# Mutating a minibinder against the toxin RelE

The target is the bacterial addiction module toxin RelE.

Target sequence: MKNFGKKQKNMPKIFWKNSVLRDIKNIDTKMQNSIRKIVENEIASNPNKGKPLKGFFNKCYSYRIGNYRIIYTAVHDGILILRVGHRKDVYRE

Starting minibinder: MKIELLSENGNLVEIDLDEVKKYSKEILELAFRKLGIKDNPTDIKVFFAKNTDGFTYVVFAYKDSKGNQTYVVFDPNELLELLEEVKKEQ

All structures and binding outcomes here were computed, not measured.

## Trial 1: A49->L

The binder's A49, on strand 3, only grazed the target's F15. With leucine there, the design was much more likely to bind, by the model, and became the best design so far. L49 packed against the target's F15 and V75, probably covering a hydrophobic patch that alanine was too short to fill.

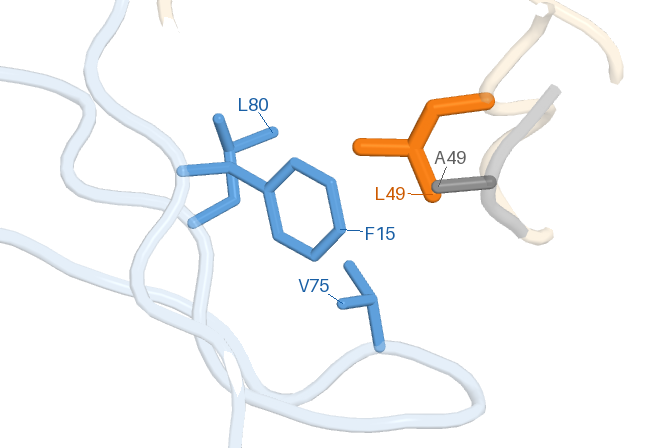
A49->L beside F15, V75 and L80, with the old side chain gray, the new one orange and target residues blue. These views use one predicted model apiece and draw its polar contacts as dashes; the text goes by what most predictions agree on, which may be fewer bonds.

## Trial 2: L35->Q + Y71->I

On binder helix 1, L35 rested against the target's L21 and R22 and made a backbone hydrogen bond to K25. Y71, on strand 5, lay across the target's K13, I14 and F15 and paired backbone to backbone with W16.

Predicted binding became far less likely, and the pair was dropped. The model could not place this binder reliably, leaving no contacts to show which mutation hurt.

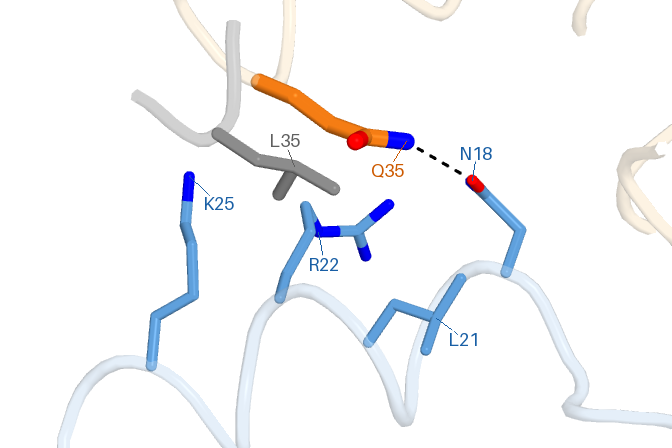
L35->Q near the target's N18, L21, R22 and K25.

## Trial 3: E8->D + V72->Y

The binder's loop residue E8 formed a salt bridge with the target's K17, while V72, on strand 5, packed against N18 and L21. This variant was much less likely to bind, by the model, and was discarded. No dependable pose emerged. Tyrosine may be too bulky for valine's place, though the two mutations were not separated.

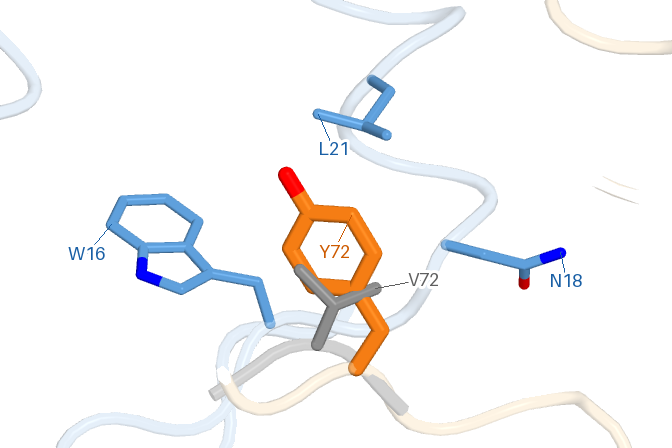
V72->Y beside the target's W16, N18 and L21.

## Trial 4: K34->I

K34, on binder helix 1, brushed the target's K25. The model judged the isoleucine version less likely to bind, so lysine stayed. I34 made no lasting target contact. So small a change in contacts explains little, but an exposed helix position may suit a polar residue better.

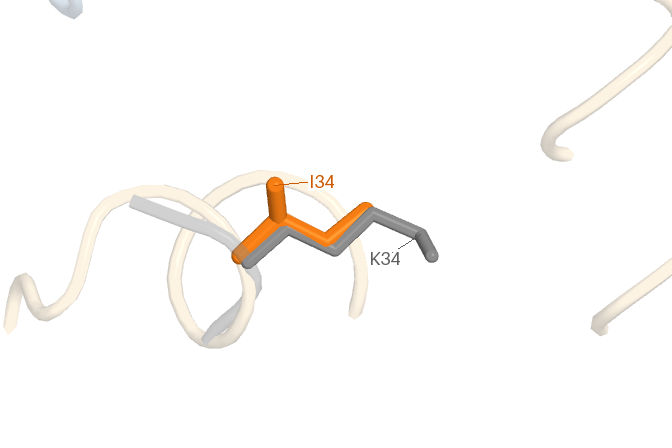
K34->I, with no target residue close enough to draw.

## Trial 5: E8->D + L35->I

These mutations shortened the binder's acid facing the target's K17 and reshaped the leucine lying against L21 and R22. The predicted chance of binding hardly moved, and neither was kept.

D8 preserved the salt bridge. I35 packed against the target's L21, R22 and K25, though without the backbone hydrogen bond. Similar chemistry apparently sufficed, which points to V72->Y as the likelier problem in trial 3.

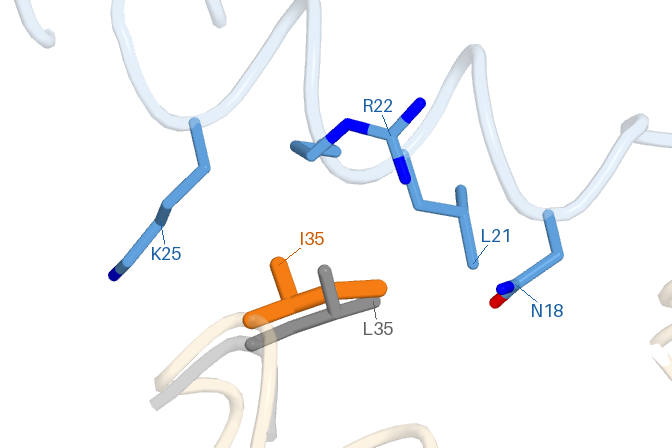
L35->I near the target's N18, L21, R22 and K25.

## Trial 6: L35->I + E78->Q

The same change to binder L35, beside the target's L21 and R22, came with one on helix 2, where E78 packed against and hydrogen-bonded to the target's N18. The model rated this design far less likely to bind, and it was set aside.

I35 still met L21 and R22, but Q78 hardly reached N18. Since isoleucine was tolerated in trial 5, suspicion falls on the loss of glutamate.

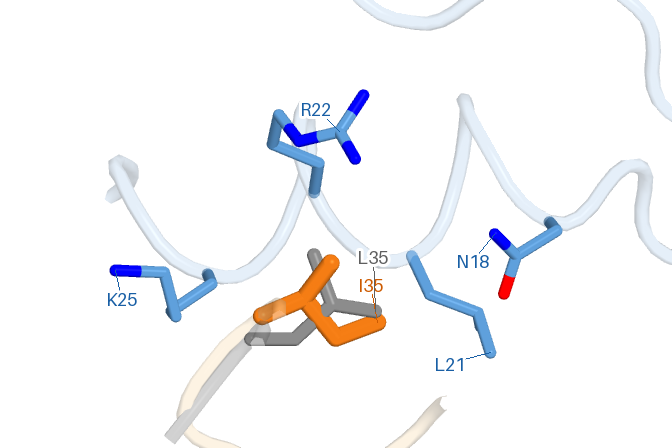
L35->I with the target's N18, L21, R22 and K25.

## Trial 7: D53->N + Y71->R

D53, in a binder loop, skimmed the target's F57 and N58. Y71 covered the target's K13, I14 and F15 and paired with W16's backbone. Together the mutations made binding more likely, by the model, giving a new best design so far.

N53 only brushed the target's K59. R71 gave up I14 but kept the other contacts, and binder V73 gained packing against the target's L80. Arginine's long, flat-tipped side chain may stand in for a ring, but the contacts do not say which mutation helped.

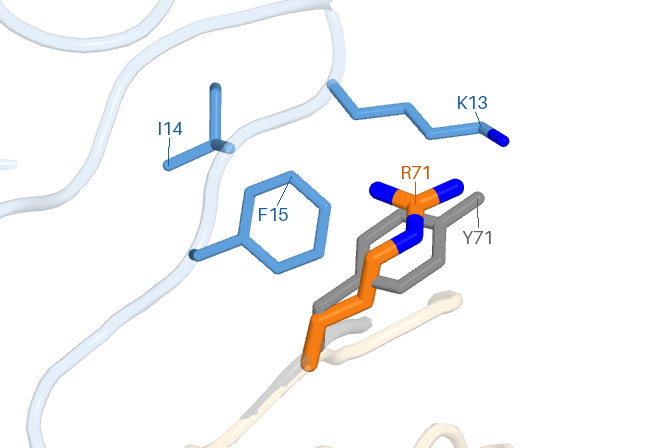
Y71->R beside the target's K13, I14 and F15.

## Trial 8: I37->L + R71->V

The binder's loop residue I37 packed against the target's L21, and R71 held K13, F15 and the W16 backbone. The variant was rejected as much less likely to bind, by the model.

The pose shifted. L37 lost its contact, V71 scarcely met F15, binder F47 and V59 left F15, and binder V73 lost its backbone bond to W16. New contacts from binder N51 and T52 to the target's T73 and K59 apparently could not compensate.

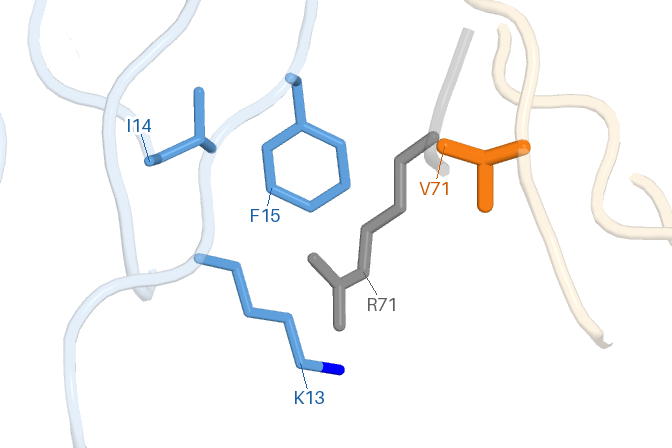
R71->V beside the target's K13, I14 and F15.

## Trial 9: N77->D

N77, on binder helix 2, had no persistent contact with the target. Aspartate left the design about as likely to bind, by the model, and was not adopted. It found no partner either, which probably explains why the added charge mattered little.

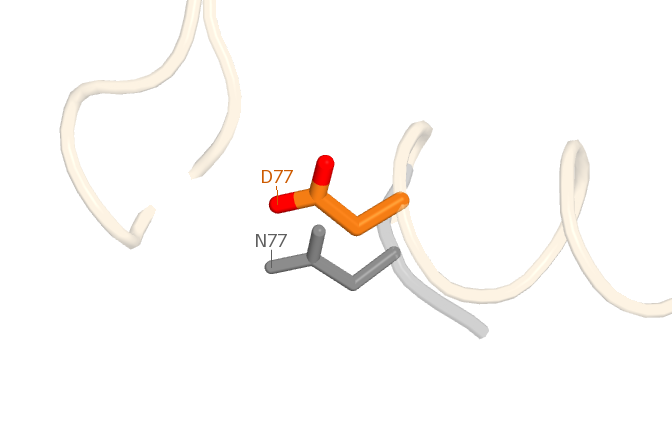
N77->D, with no target residue close enough to draw.

## Trial 10: L35->Y + R71->Y

Tyrosine replaced both binder L35, against the target's L21 and R22, and binder R71, against K13 and F15. The model saw about the same chance of binding, so the best design so far stood.

Y35 left L21, packed against the target's N18 and R22, and hydrogen-bonded to N18. Y71 reproduced arginine's contacts, including the W16 pairing. Both sites seem to accept a ring, although opposing effects could have cancelled.

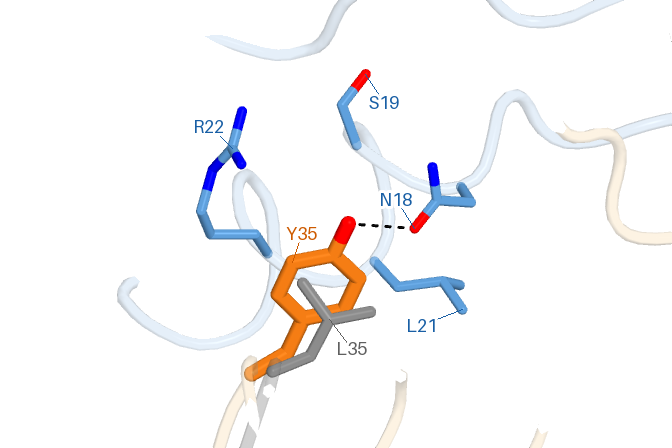
L35->Y near the target's N18, S19, L21 and R22.

## Trial 11: V72->A + F74->K

On binder strand 5, V72 packed against the target's N18 and L21, and F74 against N18. Binding was far less likely in the model, and both original residues stayed.

A72 lost steady contact, K74 only grazed N18, and binder I37 came away from L21, though binder V73 gained packing on the target's W16. Removing two hydrophobic side chains probably loosened the fit around N18 and L21.

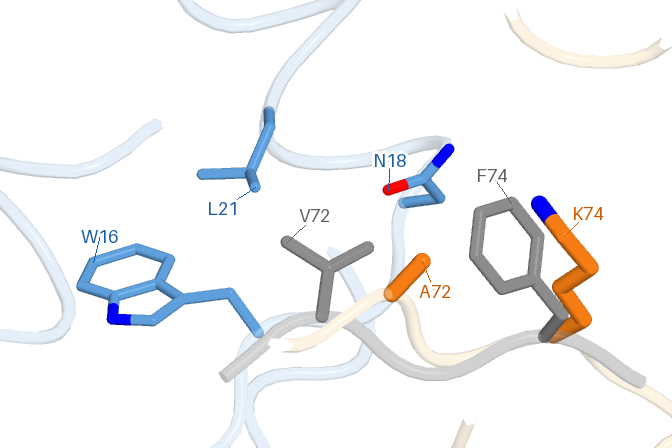
V72->A + F74->K beside the target's W16, N18 and L21.

## Trial 12: E78->L

In the best design so far, binder E78 touched the target's N18 only lightly. Leucine made the design much less likely to bind, by the model, and was not kept.

L78 touched N18 just as lightly, and binder N53 gained contact with the target's F57, so the contacts do not explain the drop. As in trial 6, a negative charge near the target's basic helix may have been missed.

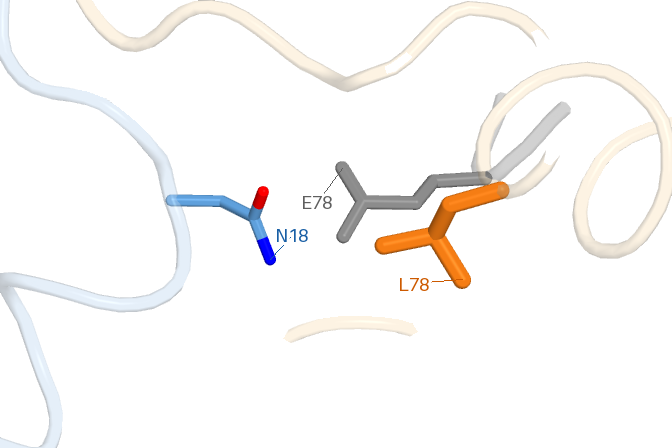
E78->L beside the target's N18.

## Trial 13: Y57->L + E78->N

Y57, on binder strand 4, packed against the target's L80, while E78 brushed N18. The pair was dropped after the model found it far less likely to bind.

L57 barely reached L80. N78 did hydrogen-bond to N18, so that bond was not enough to rescue the design. The lost ring, the lost charge or both could be responsible.

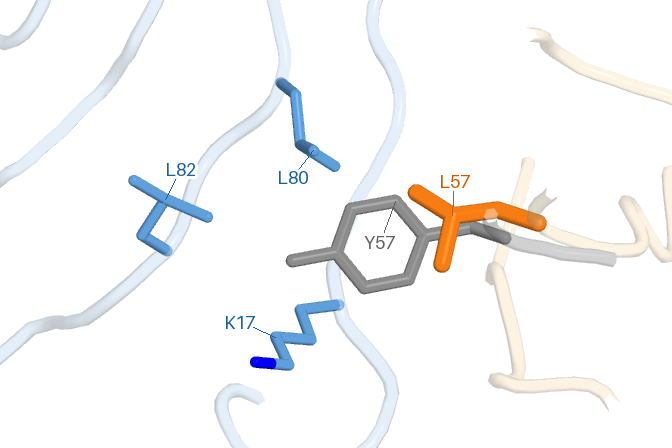
Y57->L near the target's K17, L80 and L82.

## Trial 14: R71->K

Binder R71 lay against the target's K13 and F15 and paired with W16's backbone. With lysine, predicted binding was much less likely, so arginine remained.

K71 kept only F15, and binder I37 lost the target's L21. New contacts from binder V73 to W16 and E78 to R22 did not offset this. Both residues are positive, so shape probably matters more than charge: arginine and tyrosine share a flat group that lysine lacks.

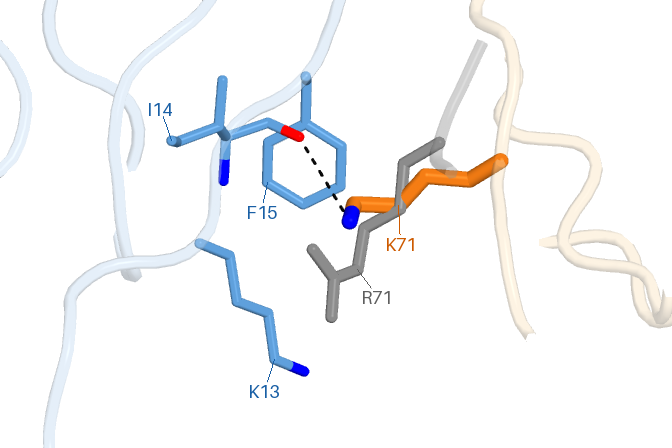
R71->K beside the target's K13, I14 and F15.

## Trial 15: L49->K

Binder L49 covered the target's F15 and V75. The lysine variant was less likely to bind, by the model, and was discarded. K49 kept F15 and formed a salt bridge with the target's D77, but lost V75. An exposed ion pair was probably a poor trade for hydrophobic packing.

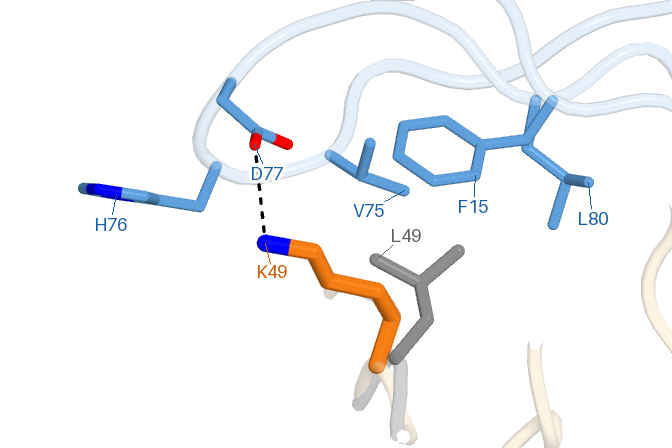
L49->K near the target's F15, V75, H76, D77 and L80.

## Trial 16: V72->L

Binder V72 sat against the target's N18 and L21. Leucine left the modelled likelihood of binding essentially unchanged, and valine was retained. L72 kept both contacts and added the target's W16, while binder V73 traded packing on K17 for W16. The site seems to allow a slightly larger aliphatic residue without rewarding it.

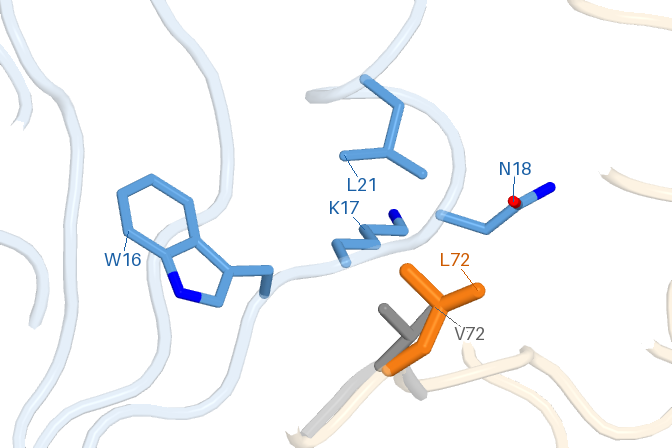
V72->L beside the target's W16, K17, N18 and L21.

## Trial 17: K34->E + R71->L

Binder K34 now skimmed the target's R22, and R71 held K13, F15 and the W16 backbone. By the model, this pair was far less likely to bind, and it was not carried forward. The pose was too uncertain to interpret. Losing the flat group at 71 fits earlier trials, but K34->E could also have contributed.

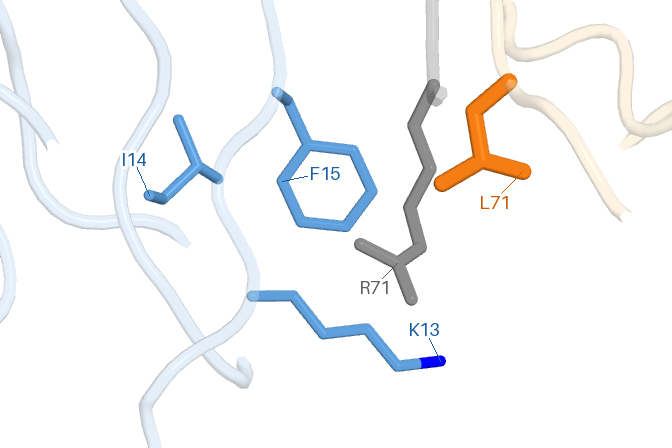
R71->L beside the target's K13, I14 and F15.

## Trial 18: V73->T + E78->Q

V73, on binder strand 5, packed against the target's F15, K17 and L80 and formed backbone hydrogen bonds with W16 and N18. Binder E78 brushed N18. The model made binding much less likely, and the variant was dropped.

No reliable pose was found. Threonine's hydroxyl may suit this hydrophobic spot poorly, but E78->Q had already accompanied a large drop in trial 6.

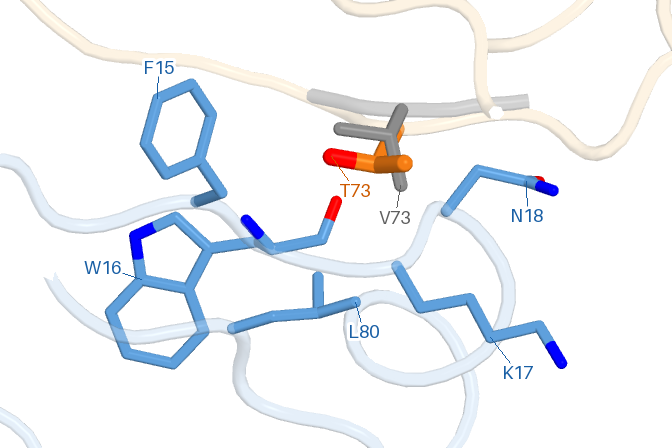
V73->T, laid onto the earlier design's pose, near the target's F15, W16, K17, N18 and L80.

## Trial 19: L35->A + V73->A

Alanine replaced binder L35, against the target's L21 and R22, and binder V73, against F15, K17 and L80. The result was more likely to bind, by the model, and became the best design so far.

A35 still met L21 and R22. A73 lost its packing but kept the backbone bonds to W16 and N18, while binder E78 gained packing on N18 and a salt bridge with R22. Smaller side chains may have let the binder settle closer, though neither mutation was tested alone.

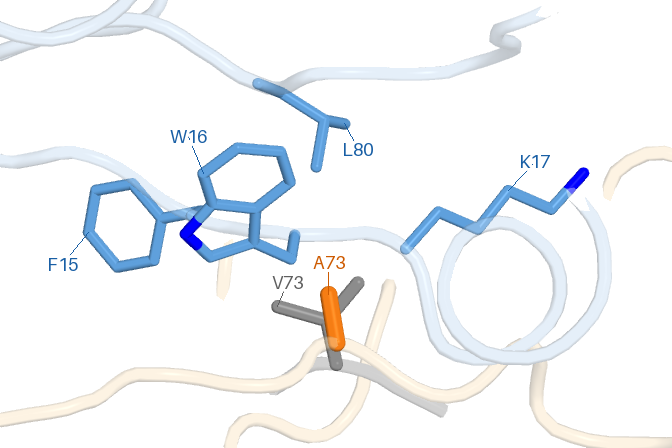
V73->A beside the target's F15, W16, K17 and L80.

## What RelE wants from a binder

The best design overall came from trial 19 and carried L35->A + A49->L + D53->N + Y71->R + V73->A. It had a confidently modelled interface and was predicted to be much more likely to bind than the starting design.

Final sequence: MKIELLSENGNLVEIDLDEVKKYSKEILELAFRKAGIKDNPTDIKVFFLKNTNGFTYVVFAYKDSKGNQTRVAFDPNELLELLEEVKKEQ

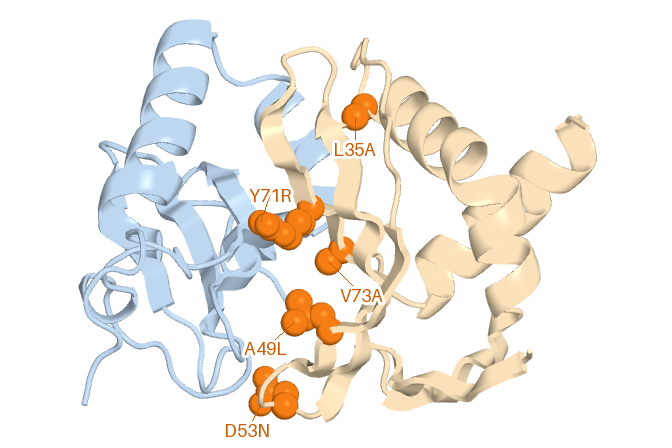
The final complex, with the target pale blue, the binder pale orange and side chains that differ from the start as orange spheres.

The predictions favor a binder strand that pairs, through positions 71 and 73, with the backbone of the target's W16 and N18. Position 71 did best with arginine or tyrosine, while alanine sufficed at 73.

Beside that strand, they favor hydrophobic cover for the target's F15, V75 and L80, supplied by binder F47, L49, Y57 and V59. Leucine at 49 was the clearest single gain. The target's N18 and L21 were covered by binder F32, A35, I37, V72 and F74, with valine or leucine suiting 72 and several sizes tolerated at 35. Acidic residues completed the interface: glutamate or aspartate at binder position 8 for the target's K17, and glutamate at 78 for N18 and R22.

The predictions argue against lysine at binder positions 49 and 71, isoleucine at 34 and leucine at 78. On the weaker evidence of paired mutations, they also discourage other neutral residues at 78, aliphatic residues at 71, and very small or very bulky ones at 72.